# A minibinder against dihydrofolate reductase

The target is dihydrofolate reductase from Opitutae.

Target sequence: MTRPEGEKPRGFPCVPQISRFSETLMPKPLHLIVACAENRVIGRGGQLPWHIPEDTKHFHAATAGQIVVLGRVCFETWPRVALDGRRAVVITRKTTLARDGVKIAATLVDALTVAETLPGKIMICGGERIYAETLALAEATGRAMILHLTLIHAEVPGDTFMPEWRHLAWRETARRESADDNFRYTFLTLER

Starting binder sequence: RLPFTEEDKADYAAVMAEQDRMQAEADAETEGLDGGEKRERLVDLMVEQDDMLWAFNQRRIARR

In silico complex, binder last:
Amino acid sequence: MTRPEGEKPRGFPCVPQISRFSETLMPKPLHLIVACAENRVIGRGGQLPWHIPEDTKHFHAATAGQIVVLGRVCFETWPRVALDGRRAVVITRKTTLARDGVKIAATLVDALTVAETLPGKIMICGGERIYAETLALAEATGRAMILHLTLIHAEVPGDTFMPEWRHLAWRETARRESADDNFRYTFLTLER
Amino acid sequence: RLPFTEEDKADYAAVMAEQDRMQAEADAETEGLDGGEKRERLVDLMVEQDDMLWAFNQRRIARR
């Protein structure tokens, strides 16, 4: 079974030999990181509909030193995104948002092309449209995915959702259950 | 998303200034620490700063 060939320079498919270096190497896995409720809510009015400091710590620990790929709305609510070694790639047409530690790309595909050139894991940080496009792209291309999911064991009101994800063929590689005064939740790592 | 009023803007600016002060203090505290220890302290700082933003947003909503 052949590996996806994406936007790489053209190889030599009729030649019976080892695949060429960067044109045929597997791209980096896509790490998605998200907290969602049992009803798949991830946001309300542009903000999280919960305040769970343990999840905040989990999120910052996972993204520190990495490449973070996110939409404009998420970027505008994260003023310190480029700190602690993070390299942001913001999906937007507003090129004036560029600054030290922040690169701009017009599309998910362009953002991932930029992210492949940077050190670190590619961490997809949302929002809803970006998660949906990422799942679709990874399924279409066979690209490896790791889903870092905080599942909040409640149904909450909201207007922004994680795409349906449960039907995909995931392999659970880690699980940690926890709670605070307001919520019970599980940190899951799912791979495919 | 609710737009910022003039009171919201002043409140936000004060929050950002305090976060800047907290960042400078943490940078000084972590000078010379190994990368792992520094990262751990700075992650805790980010949690504190996020708590401040959450509180700001609650105040902003309550002002309506």

All the structures and binding effects described here are computed predictions, not measurements.

## Along the second helix

The first trial introduces L42F, V43I and M46E together, and the predicted affinity improves. Binder M46 lies against target H60, D84 and R86. Glutamate keeps the H60 contact and forms a salt bridge with R86, though it brings a negative charge close to D84. Binder I43 fits against target K57, H60 and A61, as the valine does, while F42 only grazes target D84, which the leucine contacts more fully. The salt bridge is a tempting explanation, but the trial cannot separate the mutations. All three pass into the parent sequence, the best design so far and the basis for the next trial.

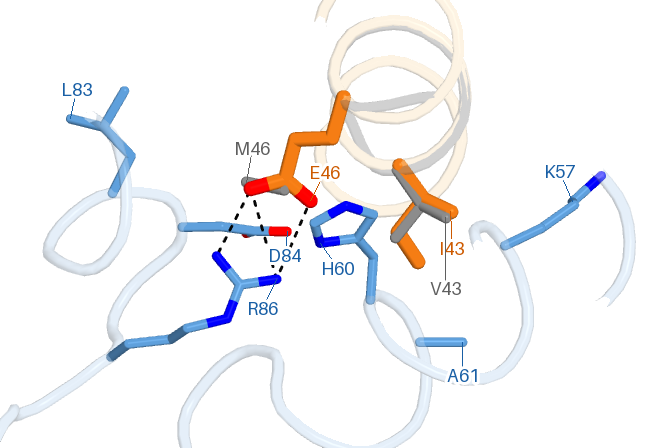
Binder mutations M46E and V43I beside target K57, H60, A61, D84 and R86, with old side chains in gray, new ones in orange and target residues in blue. Here and below, any dashes link polar atoms that lie close in one sampled model; some don't hold up in repeat predictions, and the text doesn't count them.

For the R60K variant, predicted affinity holds steady. Binder R60 only brushes target Q47, and the lysine makes no lasting contact. Exchanging one positive side chain for another probably matters little this far out, and the parent sequence keeps its arginine.

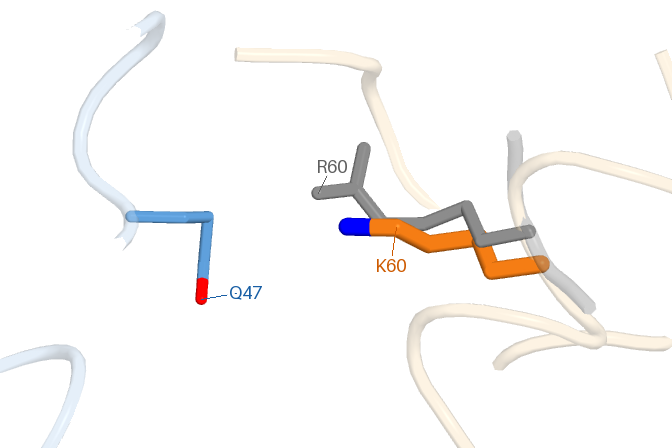
Binder mutation R60K near target Q47.

The verdict on V47R is a severely impaired binder, by prediction. Binder V47 nestles against T56 and K57 on a target helix. With arginine there, no reliable bound arrangement emerges, so there are no new contacts to interpret. Most likely a long, charged side chain fits poorly in a space suited to valine, particularly beside a target lysine. V47 stays.

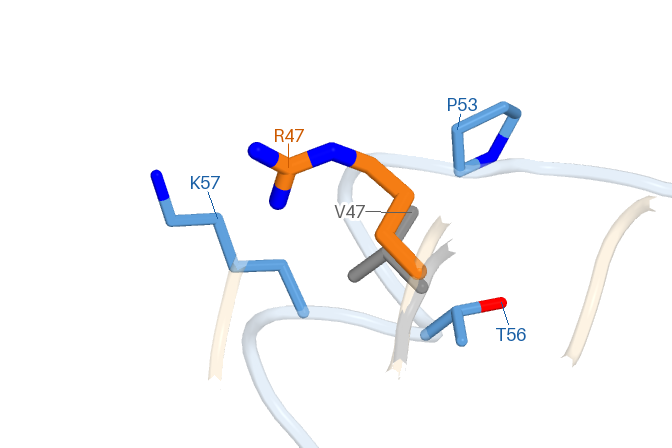
The V47R variant laid onto the earlier design's pose, with target P53, T56 and K57.

## Around the target loop from P79 to R86

Carrying D20E, the binder is predicted to bind worse than the parent sequence. D20, on the binder's first helix, forms a salt bridge with target R80. Glutamate hardly engages that arginine, and the hydrogen bond from the binder's M16 backbone to R80 also disappears. Since the charge is unchanged, the extra methylene presumably spoils the geometry. The aspartate is retained.

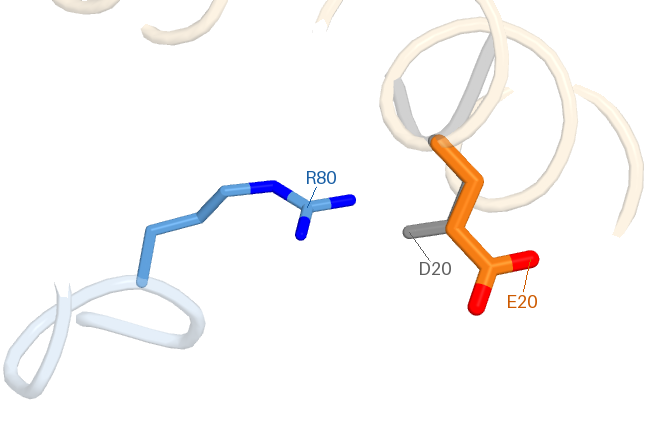
Binder mutation D20E with target R80.

With K38R in place, the binder is expected to bind the target better. Neither lysine nor arginine makes a steady target contact from this second-helix position, so direct contacts do not explain the gain. Elsewhere, binder F42 and E46 now settle against target L83, which may reflect a small shift in how the helix sits. K38R joins the parent sequence.

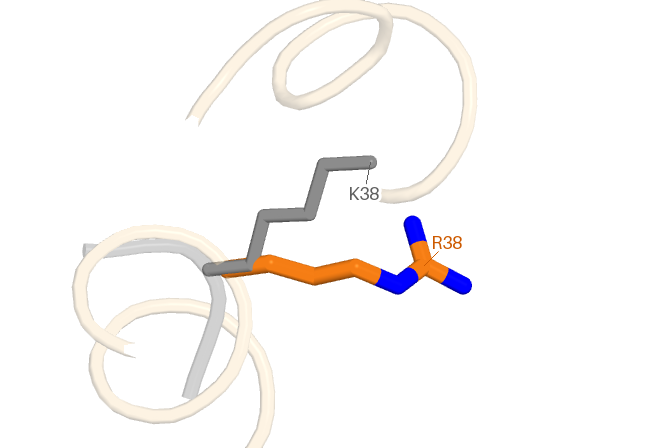
Binder mutation K38R, with no target residue close enough to be drawn.

Introduced into the second helix, Q49K sharply lowers the predicted affinity. Binder Q49 sits at the fringe of target R80 and L83, and lysine puts a positive charge close to R80, where repulsion seems likely. The changes extend further: binder R39 loses its salt bridge with target D84, and binder Q23 and F42 come away from L83. A new hydrogen bond from R39 to the target's A61 backbone and a contact between binder V47 and target P53 apparently cannot compensate. The mutation is dropped.

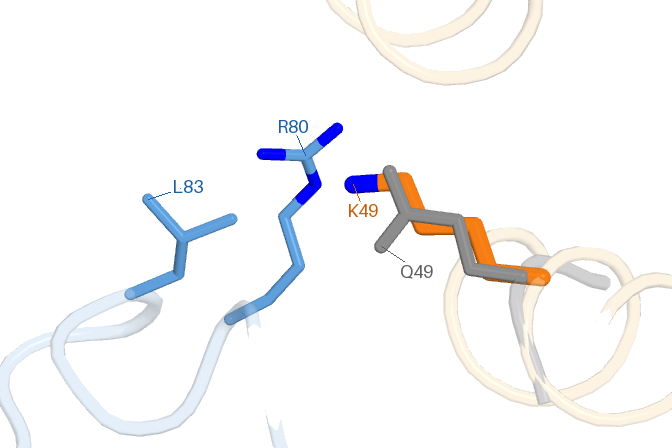
Binder mutation Q49K with target R80 and L83.

For the Q19M variant, computed affinity is about the same. Binder Q19, on the first helix, hydrogen bonds to target R80, whereas methionine rests against it. Arginine offers both a polar tip and a hydrocarbon stem, so one kind of contact may stand in for the other. The parent sequence keeps Q19.

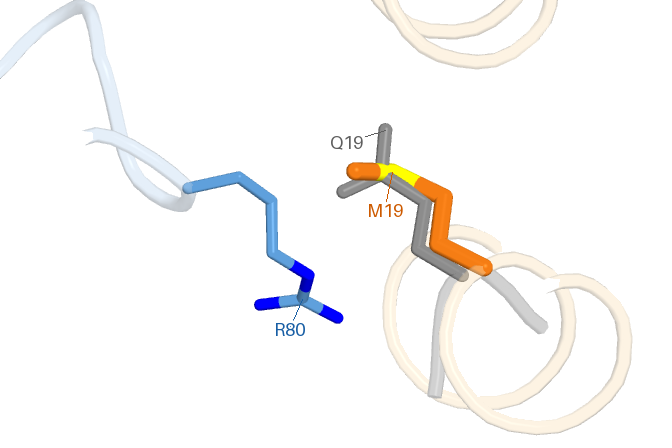
Binder mutation Q19M with target R80.

## The second helix beside target H60 and D84

The combination of R39Q, I43M and E46Y is predicted to make a much poorer binder. Binder R39 lies against target A64 and pairs with D84, while glutamine merely skims target A61. Binder M43 keeps the isoleucine's neighbours. Binder Y46 stays against target H60 and hydrogen bonds to D84, but gives up the L83 contact and the R86 salt bridge.

Nearby, binder D50 leaves target H60 and hydrogen bonds to T56, binder F42 loses target L83, and binder V47 gains target P53. The lost salt bridges and the tyrosine's bulk are reasonable suspects, though no single mutation can be blamed. None is kept.

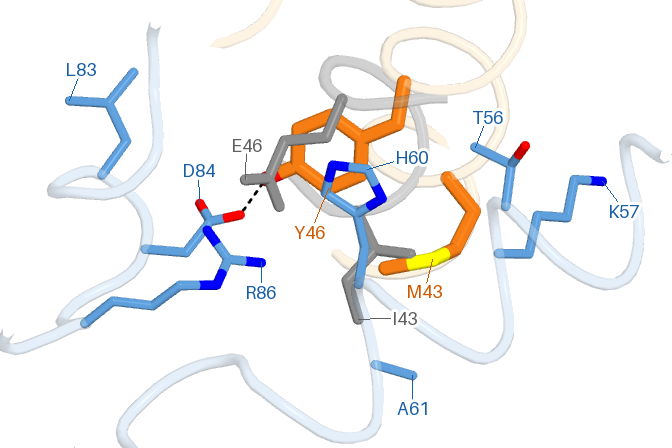
Binder mutations E46Y and I43M among target T56, K57, H60, A61, D84 and R86.

Carrying R39I alone, the binder is predicted to bind far worse than the parent sequence. The arginine's contact with target A64 and its salt bridge to D84 both go, and isoleucine finds no stable partner. Binder Q23, F42 and E46 also lose their hold on target L83. This suggests that the long, positive side chain helps seat both helices against the loop, and R39 stays.

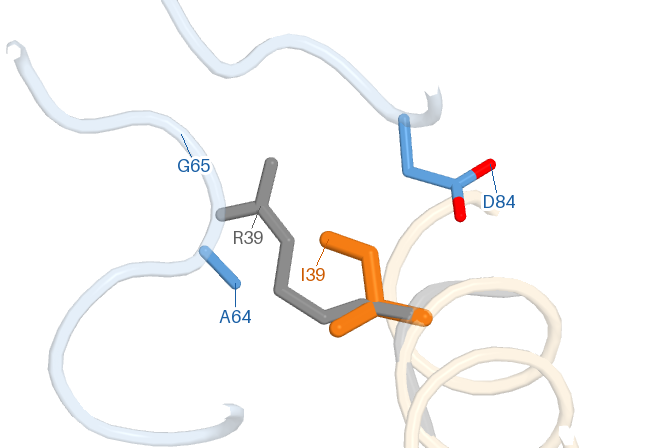
Binder mutation R39I with target A64, G65 and D84.

## The target loop at Q47 and H51

With N57D in place, the binder is expected to bind much as before. Binder N57, late in the second helix, hydrogen bonds to target Q47, and so does the aspartate. The two are similar in shape and both can accept a hydrogen bond, which probably explains the tolerance. The parent sequence is unchanged.

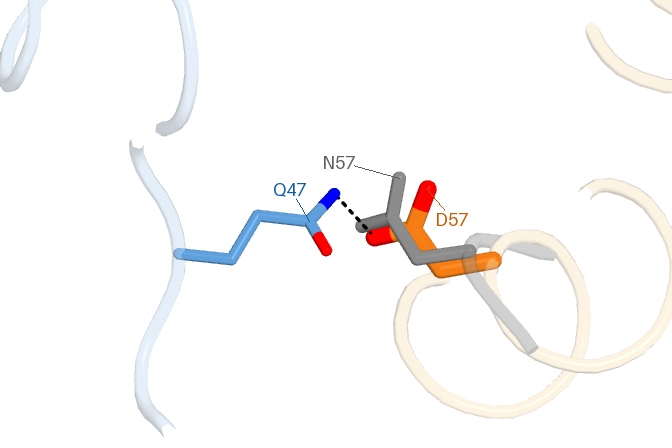
Binder mutation N57D with target Q47.

Introducing D51V gives a predicted affinity that is badly compromised. Binder D51, on the second helix, both touches target H51 and hydrogen bonds to it. Valine preserves the touch, but its side chain cannot make the bond. The polar interaction therefore appears to be what matters here, and D51 is retained.

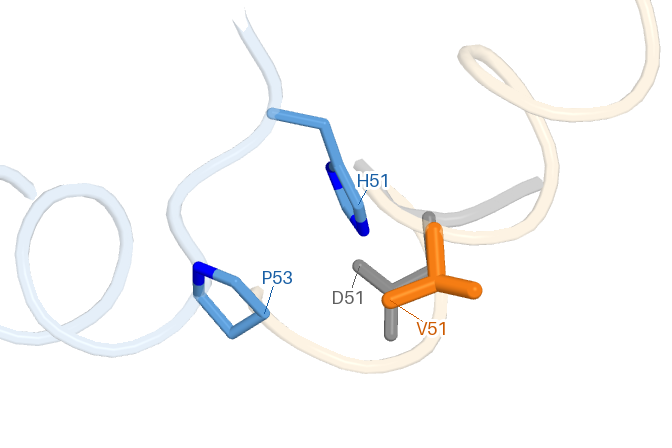
Binder mutation D51V with target H51 and P53.

## The first helix and the N-terminus

For the Q23E variant, predicted affinity improves. Binder Q23 leans on target L83. Glutamate keeps that contact and also lies along target R80, forming a salt bridge. Adding charge with almost no change in shape seems to suit this spot.

The second helix responds too. Binder R38 now pairs with target D84, binder R39 hydrogen bonds to the backbone of target A64, and binder I43 reaches that same alanine. Binder E46 no longer crowds the like charge of D84, although binder D51 fits less closely against target H51. Q23E enters the parent sequence.

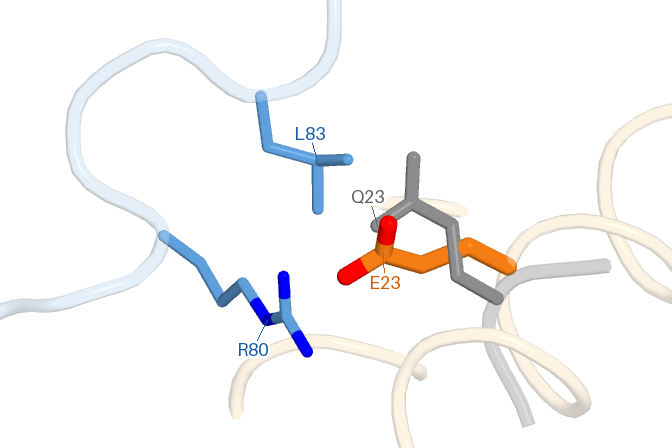
Binder mutation Q23E with target R80 and L83.

The computed verdict on R1P is an equivalent binder. R1, in the binder's N-terminal loop, rests on target G45, and proline has no persistent contact. That peripheral interaction seems to contribute little. The parent sequence keeps R1.

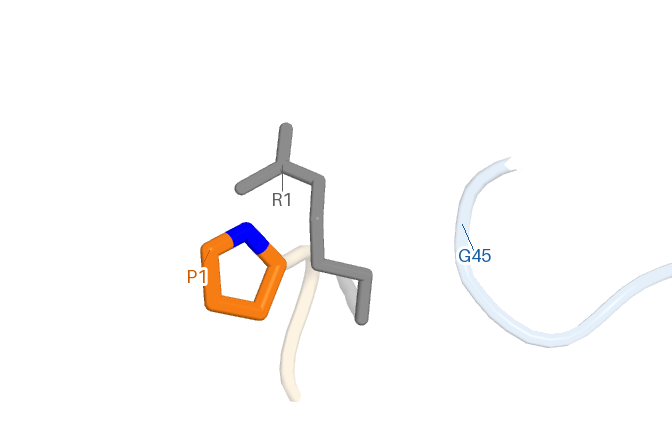
Binder mutation R1P with target G45.

Carrying M16F, the binder is predicted to bind less well than the parent sequence. Binder M16 sits against target P79, with its backbone hydrogen bonded to R80. Phenylalanine keeps both interactions and adds contact with R80, so the contacts do not account for the loss. Perhaps the rigid ring adapts to the loop less readily than methionine, which stays.

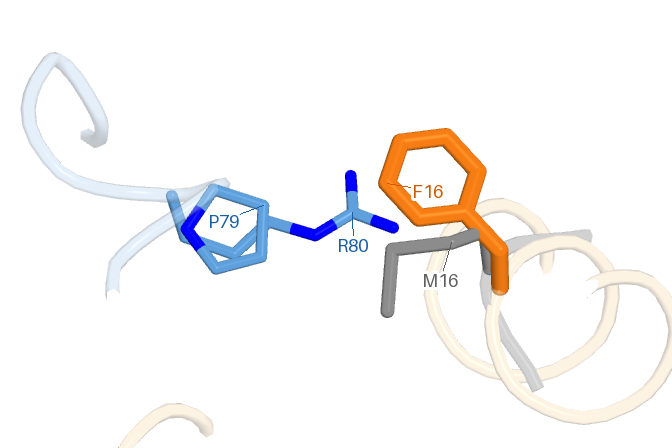
Binder mutation M16F with target P79 and R80.

## The second helix facing target R80 to R86

With R39K, E46S and Q49F in place, the binder is expected to bind worse. Binder K39 still touches target A64 but lacks the arginine's hydrogen bond to that backbone and its salt bridge to D84. Binder S46 keeps target H60 and hydrogen bonds to D84, while losing L83 and the R86 salt bridge. Binder F49 lies against target R80 and L83, which the glutamine only grazes.

Meanwhile, binder E23 fits less snugly against R80, and binder R38 loses its pairing with D84. The lost charge pairs may outweigh the added surface, but the individual effects are unresolved. These mutations are not carried forward.

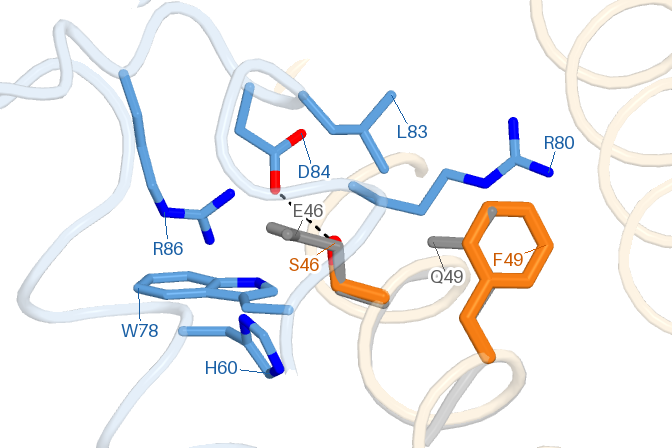
Binder mutations E46S and Q49F among target H60, W78, R80, L83, D84 and R86.

## The whole interface

The best design carries Q23E, K38R, L42F, V43I and M46E. It is predicted to bind far better than the starting binder, and its interface is modelled with confidence.

Final binder sequence: RLPFTEEDKADYAAVMAEQDRMEAEADAETEGLDGGERRERFIDLEVEQDDMLWAFNQRRIARR

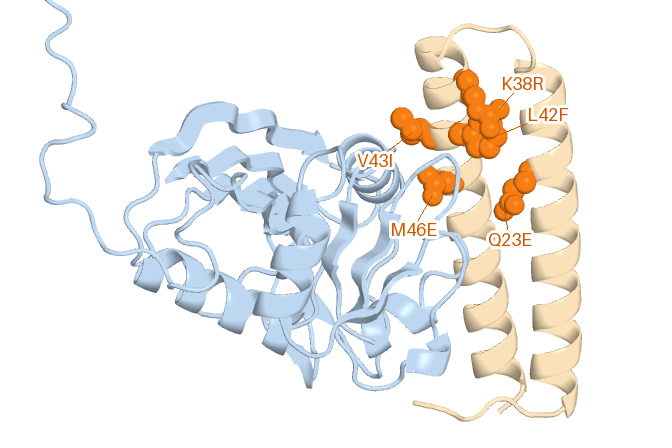
The final complex, with the target in pale blue, the binder in pale orange and side chains that differ from the start as orange spheres.

The predictions favor a binder that matches the charges along the target loop from R80 to R86. Target R80 takes acidic partners of suitable reach, aspartate at binder position 20 and glutamate at 23. Target D84 takes arginines at 38 and 39. Target R86 pairs with glutamate at 46, although that choice, like F42 and I43, is tested only alongside other mutations.

Among these charges, the favored design uses nonpolar side chains: binder M16 and L53 against target P79, binder F42 against target L83 and D84, and binder I43 and a compact V47 against the target helix. Binder D44 and D50 add polar links to target K57 and H60. Target H51 is best served by a hydrogen-bonding aspartate at binder position 51, with binder W54 alongside.

Binder positions 1, 19, 57 and 60 tolerate the substitutions tried. The predictions argue against positive side chains at 47 or 49, a longer acid at 20, phenylalanine at 16, and nonpolar replacements for R39 or D51.